Design review of a minibinder against a Nonomuraea typhae cupin protein

The target was a cupin domain-containing protein from Nonomuraea typhae, possibly a single domain of the full protein.

Target sequence: MTREPSDVQILNVDEVEPVEVVPGIVRRRLPATPWARGWMYDFAPGAEWPEEDVHESEERYYVVSGEFIDRGERLGPGSYVVFAPGSRHRPRTETGARMLGITILAPRT

The site spanned strands bearing valines, arginines and aromatic residues, together with neighboring loops rich in glutamate. The binder was an 81-residue helical miniprotein.

Starting design: QNSELYEELSEQLEEKLKGAKTEFEKVQIIVKFMEENIDKFDVEDFYEFFEDVFEEYFDGADDPMYRYGRRRFREVLRRLQ

Predicted starting complex, target first:
Amino acid sequence: MTREPSDVQILNVDEVEPVEVVPGIVRRRLPATPWARGWMYDFAPGAEWPEEDVHESEERYYVVSGEFIDRGERLGPGSYVVFAPGSRHRPRTETGARMLGITILAPRT
Amino acid sequence: QNSELYEELSEQLEEKLKGAKTEFEKVQIIVKFMEENIDKFDVEDFYEFFEDVFEEYFDGADDPMYRYGRRRFREVLRRLQ
């Protein structure tokens, strides 16, 4: 019998301790599995990702609140974005915004 | 084997990282340290030393700051070759 850590993991993201990426951007680490990792990002008004981010895996995000400006698009709540491996972006916000990020993990080699 | 040098370099880097407040600041300190000390390493030792550094200070390959740092790491490594 293979025992996994748990077959259901439940938390309130607001109870997760944030890590400061840069002034104005914090990240909360959400439960991960061998197949995917999750992140919650909060950007303060005027915040911008510090450098162009280049994805090595499939990445997705869902805009929970506020508006992101990313790759020439204005992305409000409910926006769902899928990035292929090799994609590039540098998200920012004028208003402040929150996104749920998901990384789809490649099998280990 | 220059293990005494690498232990000293590890201590120097650790001291520089004590003041880092953000993940981005940590990665910038590490990259600068790689560039300042590149000529103290051959290719194999550079790879091994800094691979351990990135694994120690970041939360794996899906961390955006880890990815940024790894990209800069590969750029510096190419200069040795």

All structures and binding effects described here were computed, not measured. Each variant was built on the current lead and compared with it, beginning with the starting design.

D59G removed the side chain of binder loop residue Asp59, which formed a salt bridge with target Arg29. The substitution was computed to be neutral and was not kept. Gly59 made no lasting contact, but binder Asp63 paired with Arg29 and binder Arg70 with target Glu56, which may have compensated.

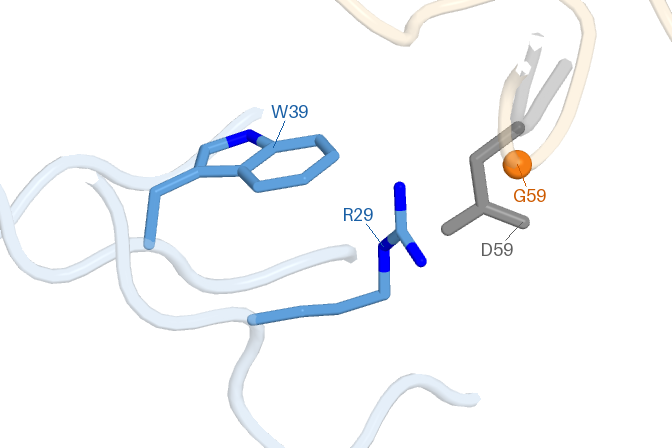
D59G near target Arg29 and Trp39, with the old side chain in gray, the new residue in orange and target residues in blue. These views use one predicted model apiece and draw its polar contacts as dashes; the description keeps to bonds found in a majority of the models.

T22D+E23D changed binder Thr22, a loop residue lying against target Glu20, Val21 and Val22, and Glu23 in helix 2, which touched target Val19 and hydrogen-bonded to Glu20 backbone to backbone. The pair was computed to be unfavorable, and no reliable binding pose emerged. Short, charged side chains may suit this valine-rich stretch poorly, though neither substitution was tested alone.

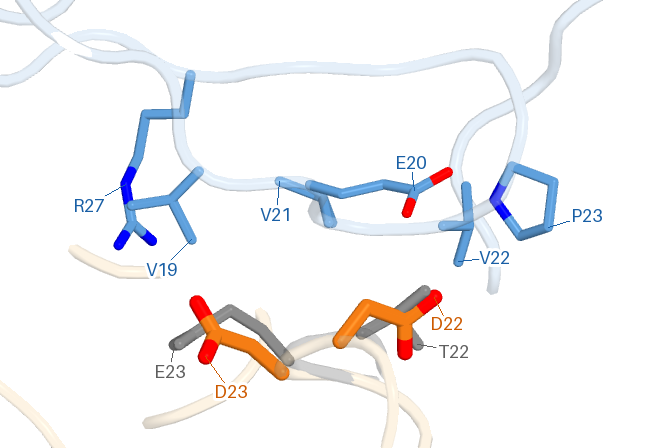
T22D+E23D laid onto the earlier design's pose, beside target Val19 through Pro23 and Arg27.

A61Y enlarged binder Ala61, a loop residue with no stable target contact. The computed effect was neutral, and the lead stayed as it was. The tyrosine likewise found no steady partner.

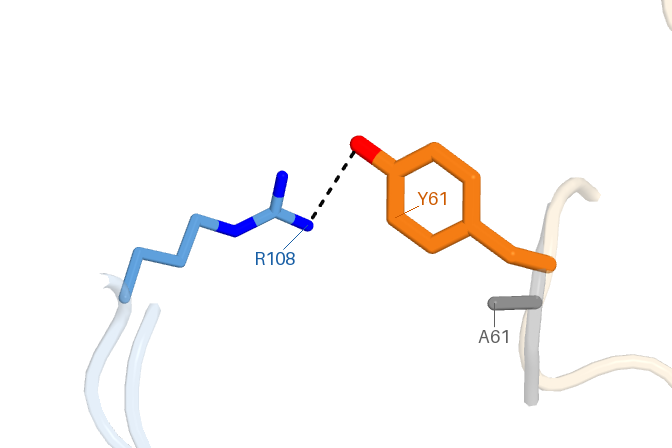
A61Y with target Arg108.

R67Y replaced binder Arg67 in helix 4, which formed salt bridges with target Asp53 and Glu59, hydrogen-bonded to the Val54 backbone and rested against Glu56. This was computed to be unfavorable, and the binder could not be placed with confidence. A neutral ring probably could not replace a long, positive side chain among these carboxylates.

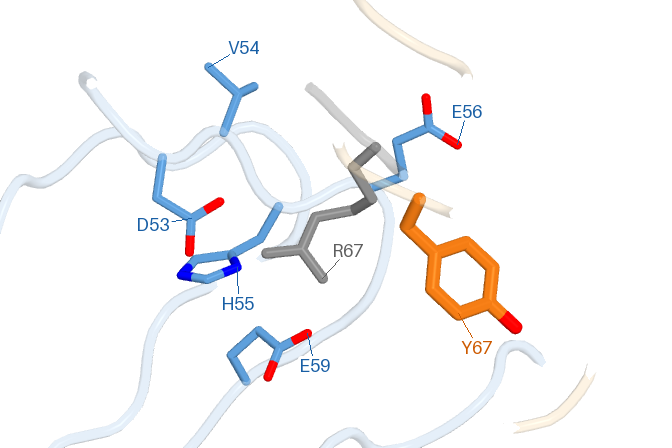
R67Y near target Asp53, Val54, His55, Glu56 and Glu59.

E23W+R67G put tryptophan at binder Glu23, beside target Val19 and Glu20, and removed the Arg67 side chain that paired with target Asp53 and Glu59. The variant was computed to be unfavorable, with an uncertain pose. Losing the arginine might have sufficed, so the tryptophan's own effect remained unknown.

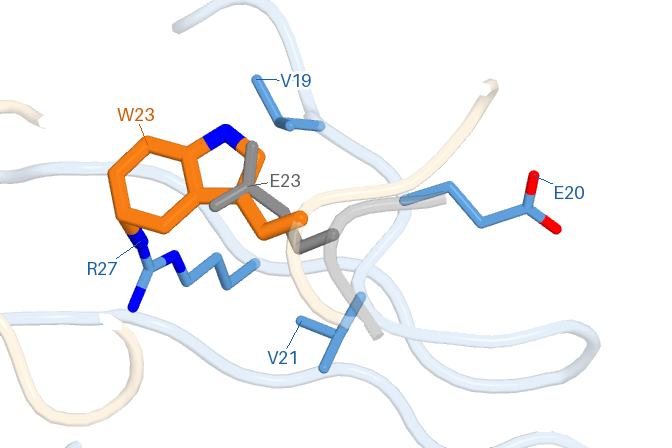
E23W beside target Val19, Glu20, Val21 and Arg27.

R67P+R71Y altered binder Arg67 in the same acidic patch and Arg71, which lay one helical turn away against target Val54. Together they were computed to be unfavorable, and no dependable pose was found. Both positive charges were gone, and proline may also have distorted helix 4.

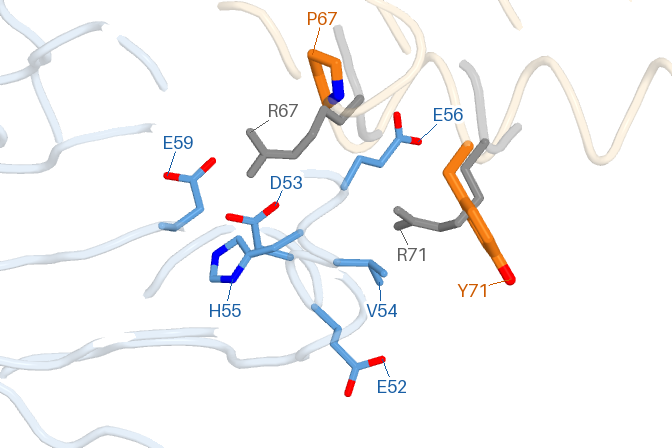
R67P+R71Y laid onto the earlier design's pose, near target Glu52 through Glu56 and Glu59.

R67F placed phenylalanine where binder Arg67 had bridged target Asp53 and Glu59. The computed result was unfavorable, again without a credible pose. Every replacement at this position had removed the positive charge, which suggested that the salt bridges helped anchor the binder.

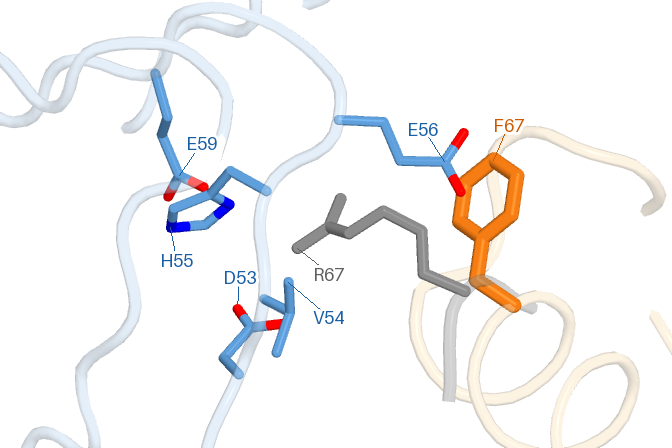
R67F near target Asp53, Val54, His55, Glu56 and Glu59.

F24M+M65Y changed binder Phe24 in helix 2, which touched target Val22, Pro50 and Glu51 and shared a backbone hydrogen bond with Val21, and Met65 in helix 4, which lay against target Val21 and Trp49. The combination was computed to be unfavorable and left the binding mode unresolved. Either the lost ring at 24 or the added bulk at 65 could have spoiled the fit.

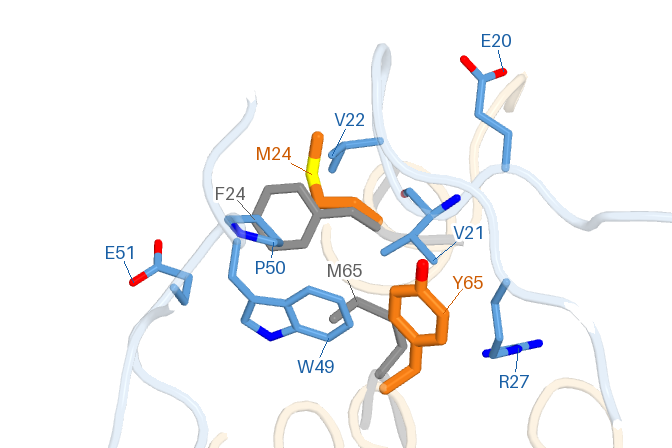
F24M+M65Y laid onto the earlier design's pose, near target Val21, Val22, Trp49, Pro50 and Glu51.

T22H replaced binder Thr22, which contacted target Glu20 through Val22 and hydrogen-bonded to the Val21 backbone. It was computed to be neutral and was not adopted. Histidine preserved those interactions and also reached target Pro23, so the position appeared to have room for a larger residue.

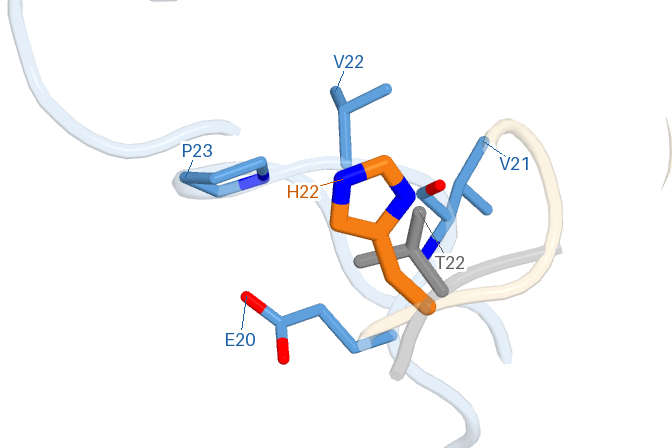
T22H beside target Glu20, Val21, Val22 and Pro23.

D62G removed the side chain of binder loop residue Asp62, which formed a salt bridge with target Arg37 and touched Thr103. This was computed to be strongly favorable, and the variant became the current lead. The Gly62 backbone hydrogen-bonded to target Trp39, binder Asp63 settled against that ring, and binder Tyr68 gained hydrogen bonds to target Trp49 and the Glu51 backbone. Glycine's small size and flexibility probably let the loop sit closer, outweighing the lost charge pair.

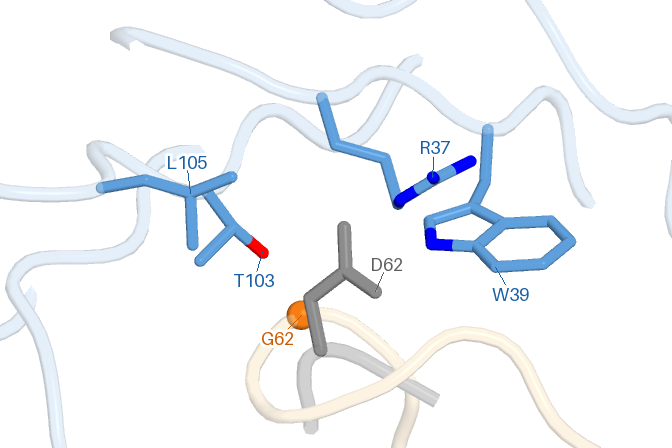
D62G near target Arg37, Trp39, Thr103 and Leu105.

T22A+D59P changed binder Thr22, on target Glu20 through Val22, and Asp59, which in this lead paired with target Arg29 and touched Arg37 and Trp39. The computed effect was neutral, so the lead was retained. Ala22 touched only Glu20, the Pro59 backbone hydrogen-bonded to Arg37, and binder Tyr68 no longer leaned on target Glu52. Neither original side chain seemed essential, although opposing effects could have canceled.

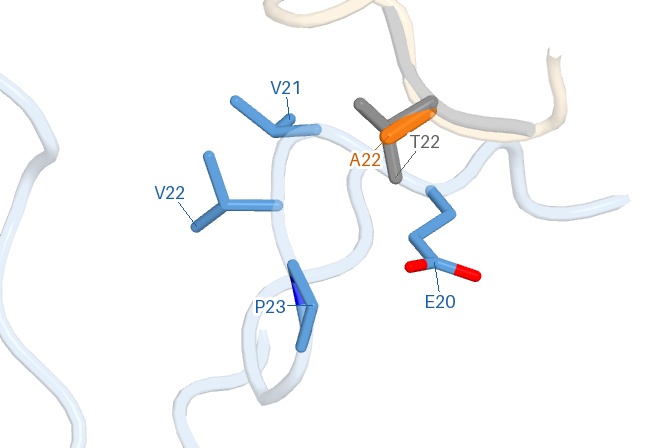
T22A beside target Glu20, Val21, Val22 and Pro23.

E23I+F24L placed branched hydrophobic residues at binder Glu23, which by now formed a salt bridge with target Arg27, and Phe24, which lay against target Val22, Pro50 and Glu51. The pair was computed to be strongly unfavorable. Backbone pairing survived, and Ile23 touched Val19, Val21 and Arg27, but the salt bridge was gone and Leu24 missed Glu51. Binder Met65 also left target Trp49, and Tyr68 lost its hydrogen bonds to the Glu51 and Glu52 backbone. The added nonpolar contact apparently could not offset these losses.

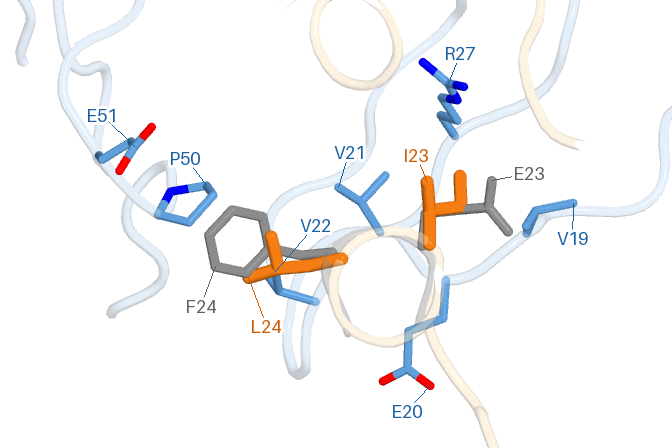
E23I+F24L near target Val19 through Val22, Arg27, Pro50 and Glu51.

D59G+Y68F removed the binder Asp59 side chain from target Arg29, Arg37 and Trp39, and took the hydroxyl off Tyr68 in helix 4, which hydrogen-bonded to target Trp49 and the backbone of Glu51 and Glu52. The variant was computed to be favorable and became the current lead, carrying D62G with it. Phe68 nestled against Trp49, Pro50, Glu51 and Asp53. The backbones of binder Phe58, Gly59 and Gly60 hydrogen-bonded to Arg37, which also gained a salt bridge from binder Asp63. Meanwhile, binder Met65 left target Val21 and Trp49, and Arg67 lost its bond to the Val54 backbone. Both ring packing and loop rearrangement may have helped, since D59G had been tested alone only in the starting design.

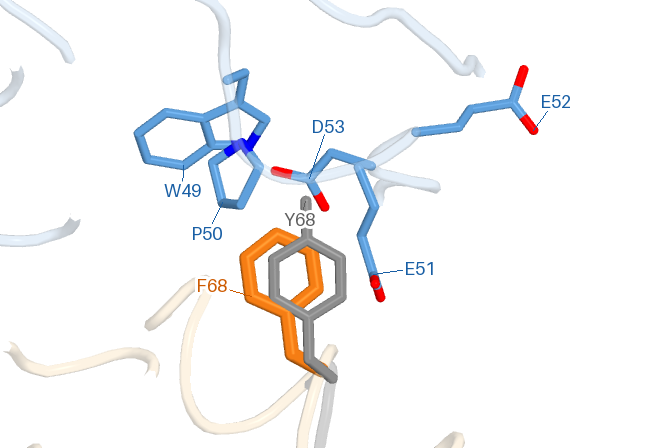
Y68F near target Trp49, Pro50, Glu51, Glu52 and Asp53.

E23V replaced binder Glu23, which touched target Val19, paired with Arg27 and made backbone hydrogen bonds to Glu20 and Val21. On its own, this substitution was computed to be strongly unfavorable. Valine kept only the bond to Glu20. Binder Phe58 and Asp63 lost their bonds to target Arg37, and Pro64 left Trp39, although Met65 and Arg67 recovered their earlier contacts. Glutamate's charge and reach probably helped position the whole interface.

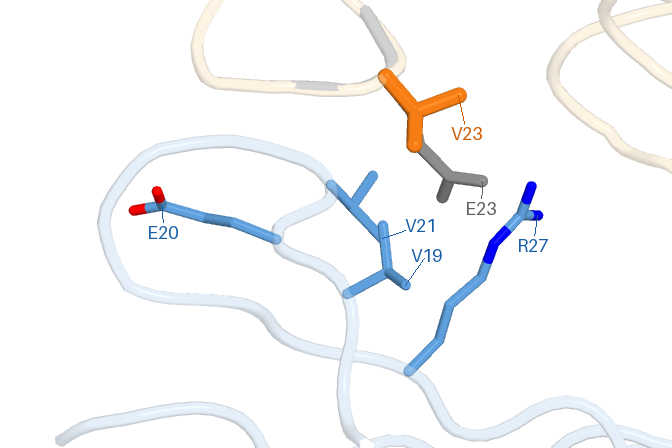
E23V beside target Val19, Glu20, Val21 and Arg27.

F58Y added a hydroxyl to binder Phe58 in helix 3, whose backbone hydrogen-bonded to target Arg37. The change was computed to be unfavorable. That bond persisted, while binder Met65 regained target Val21 and Arg67 slipped off His55. These small shifts did not clearly explain the result.

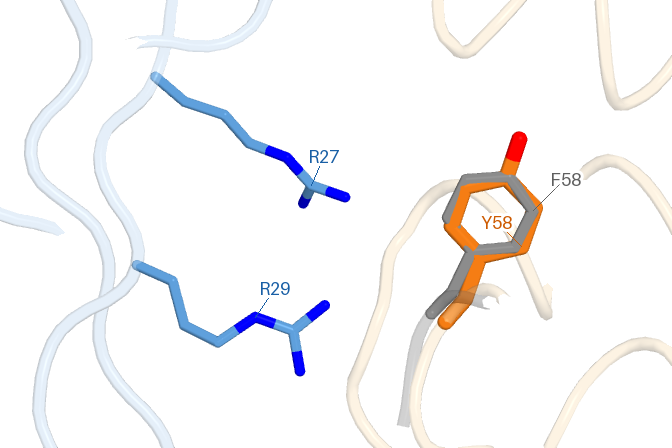
F58Y near target Arg27 and Arg29.

E23K+R71K reversed the charge of binder Glu23, the partner of target Arg27, and replaced Arg71, which now paired with target Glu51 and hydrogen-bonded to the Glu52 backbone. The computed outcome was strongly unfavorable. Lys23 kept the backbone pairing and Val19 contact but lost the salt bridge, and Lys71 only grazed Glu51. Binder Phe58, Gly60 and Asp63 also lost their bonds to target Arg37. Repulsion between Lys23 and Arg27 was a plausible cause, though Lys71 may have contributed.

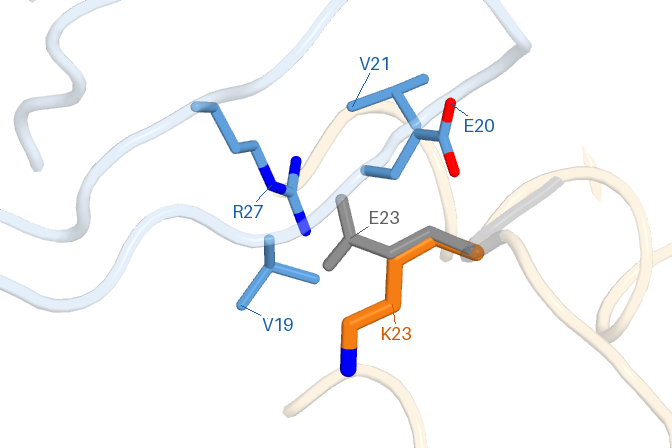
E23K beside target Val19, Glu20, Val21 and Arg27.

F24E+R72Q changed binder Phe24, against target Val22, Pro50 and Glu51, and Arg72 in helix 4, which formed a salt bridge with Glu51. This variant was computed to be unfavorable. Glu24 kept the backbone bond to Val21 but otherwise touched only Val22, and Gln72 had no stable partner. Binder Phe68 also came away from target Trp49, Pro50 and Asp53. Adding a negative charge and removing a positive one near an acidic loop probably both hurt, but their effects were not separated.

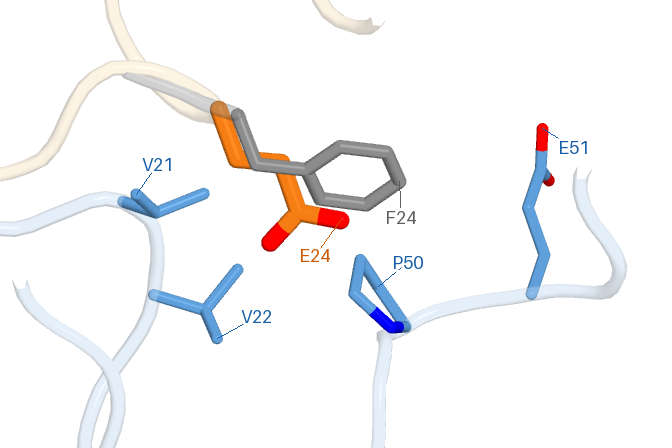
F24E near target Val21, Val22, Pro50 and Glu51.

The best design overall was D59G+D62G+Y68F. It was computed to be strongly favorable relative to the start, and its interface was predicted with confidence.

Final design: QNSELYEELSEQLEEKLKGAKTEFEKVQIIVKFMEENIDKFDVEDFYEFFEDVFEEYFGGAGDPMYRFGRRRFREVLRRLQ

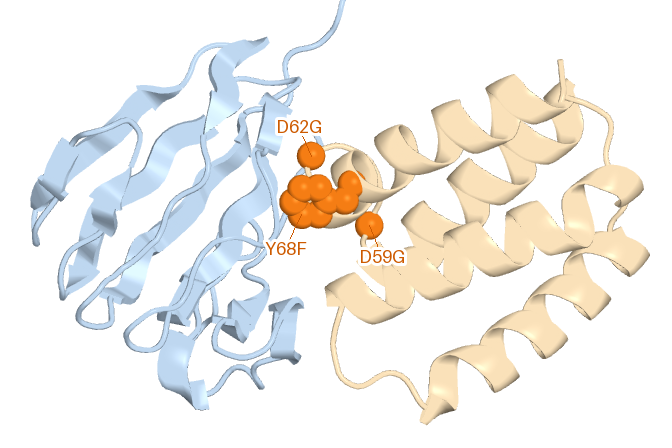
The final complex, with the target in pale blue, the binder in pale orange and the side chains that differ from the start as orange spheres.

The predictions favored a binder that paired its backbone with target Glu20 and Val21, using glutamate at binder position 23 to reach Arg27 and phenylalanine at 24 against Val22 and Pro50. They also favored a glycine-rich loop at binder positions 59 to 62, above all Gly62, offering backbone groups to target Arg37 and Thr103, with binder Asp63 pairing with Arg27 and Arg37. On helix 4, the preferred arrangement placed Pro64 and Phe68 against target Trp49, Arg67 between target Asp53 and Glu59, and further arginines at 70 to 72 facing Glu56 and Glu51.

Binder positions 22 and 61 appeared tolerant, though the changes there brought no computed gain. The predictions argued against removing the positive charge at 67, replacing the glutamate at 23 or adding a hydroxyl at 58. They also disfavored giving up the ring at 24, although that was only tested alongside other substitutions.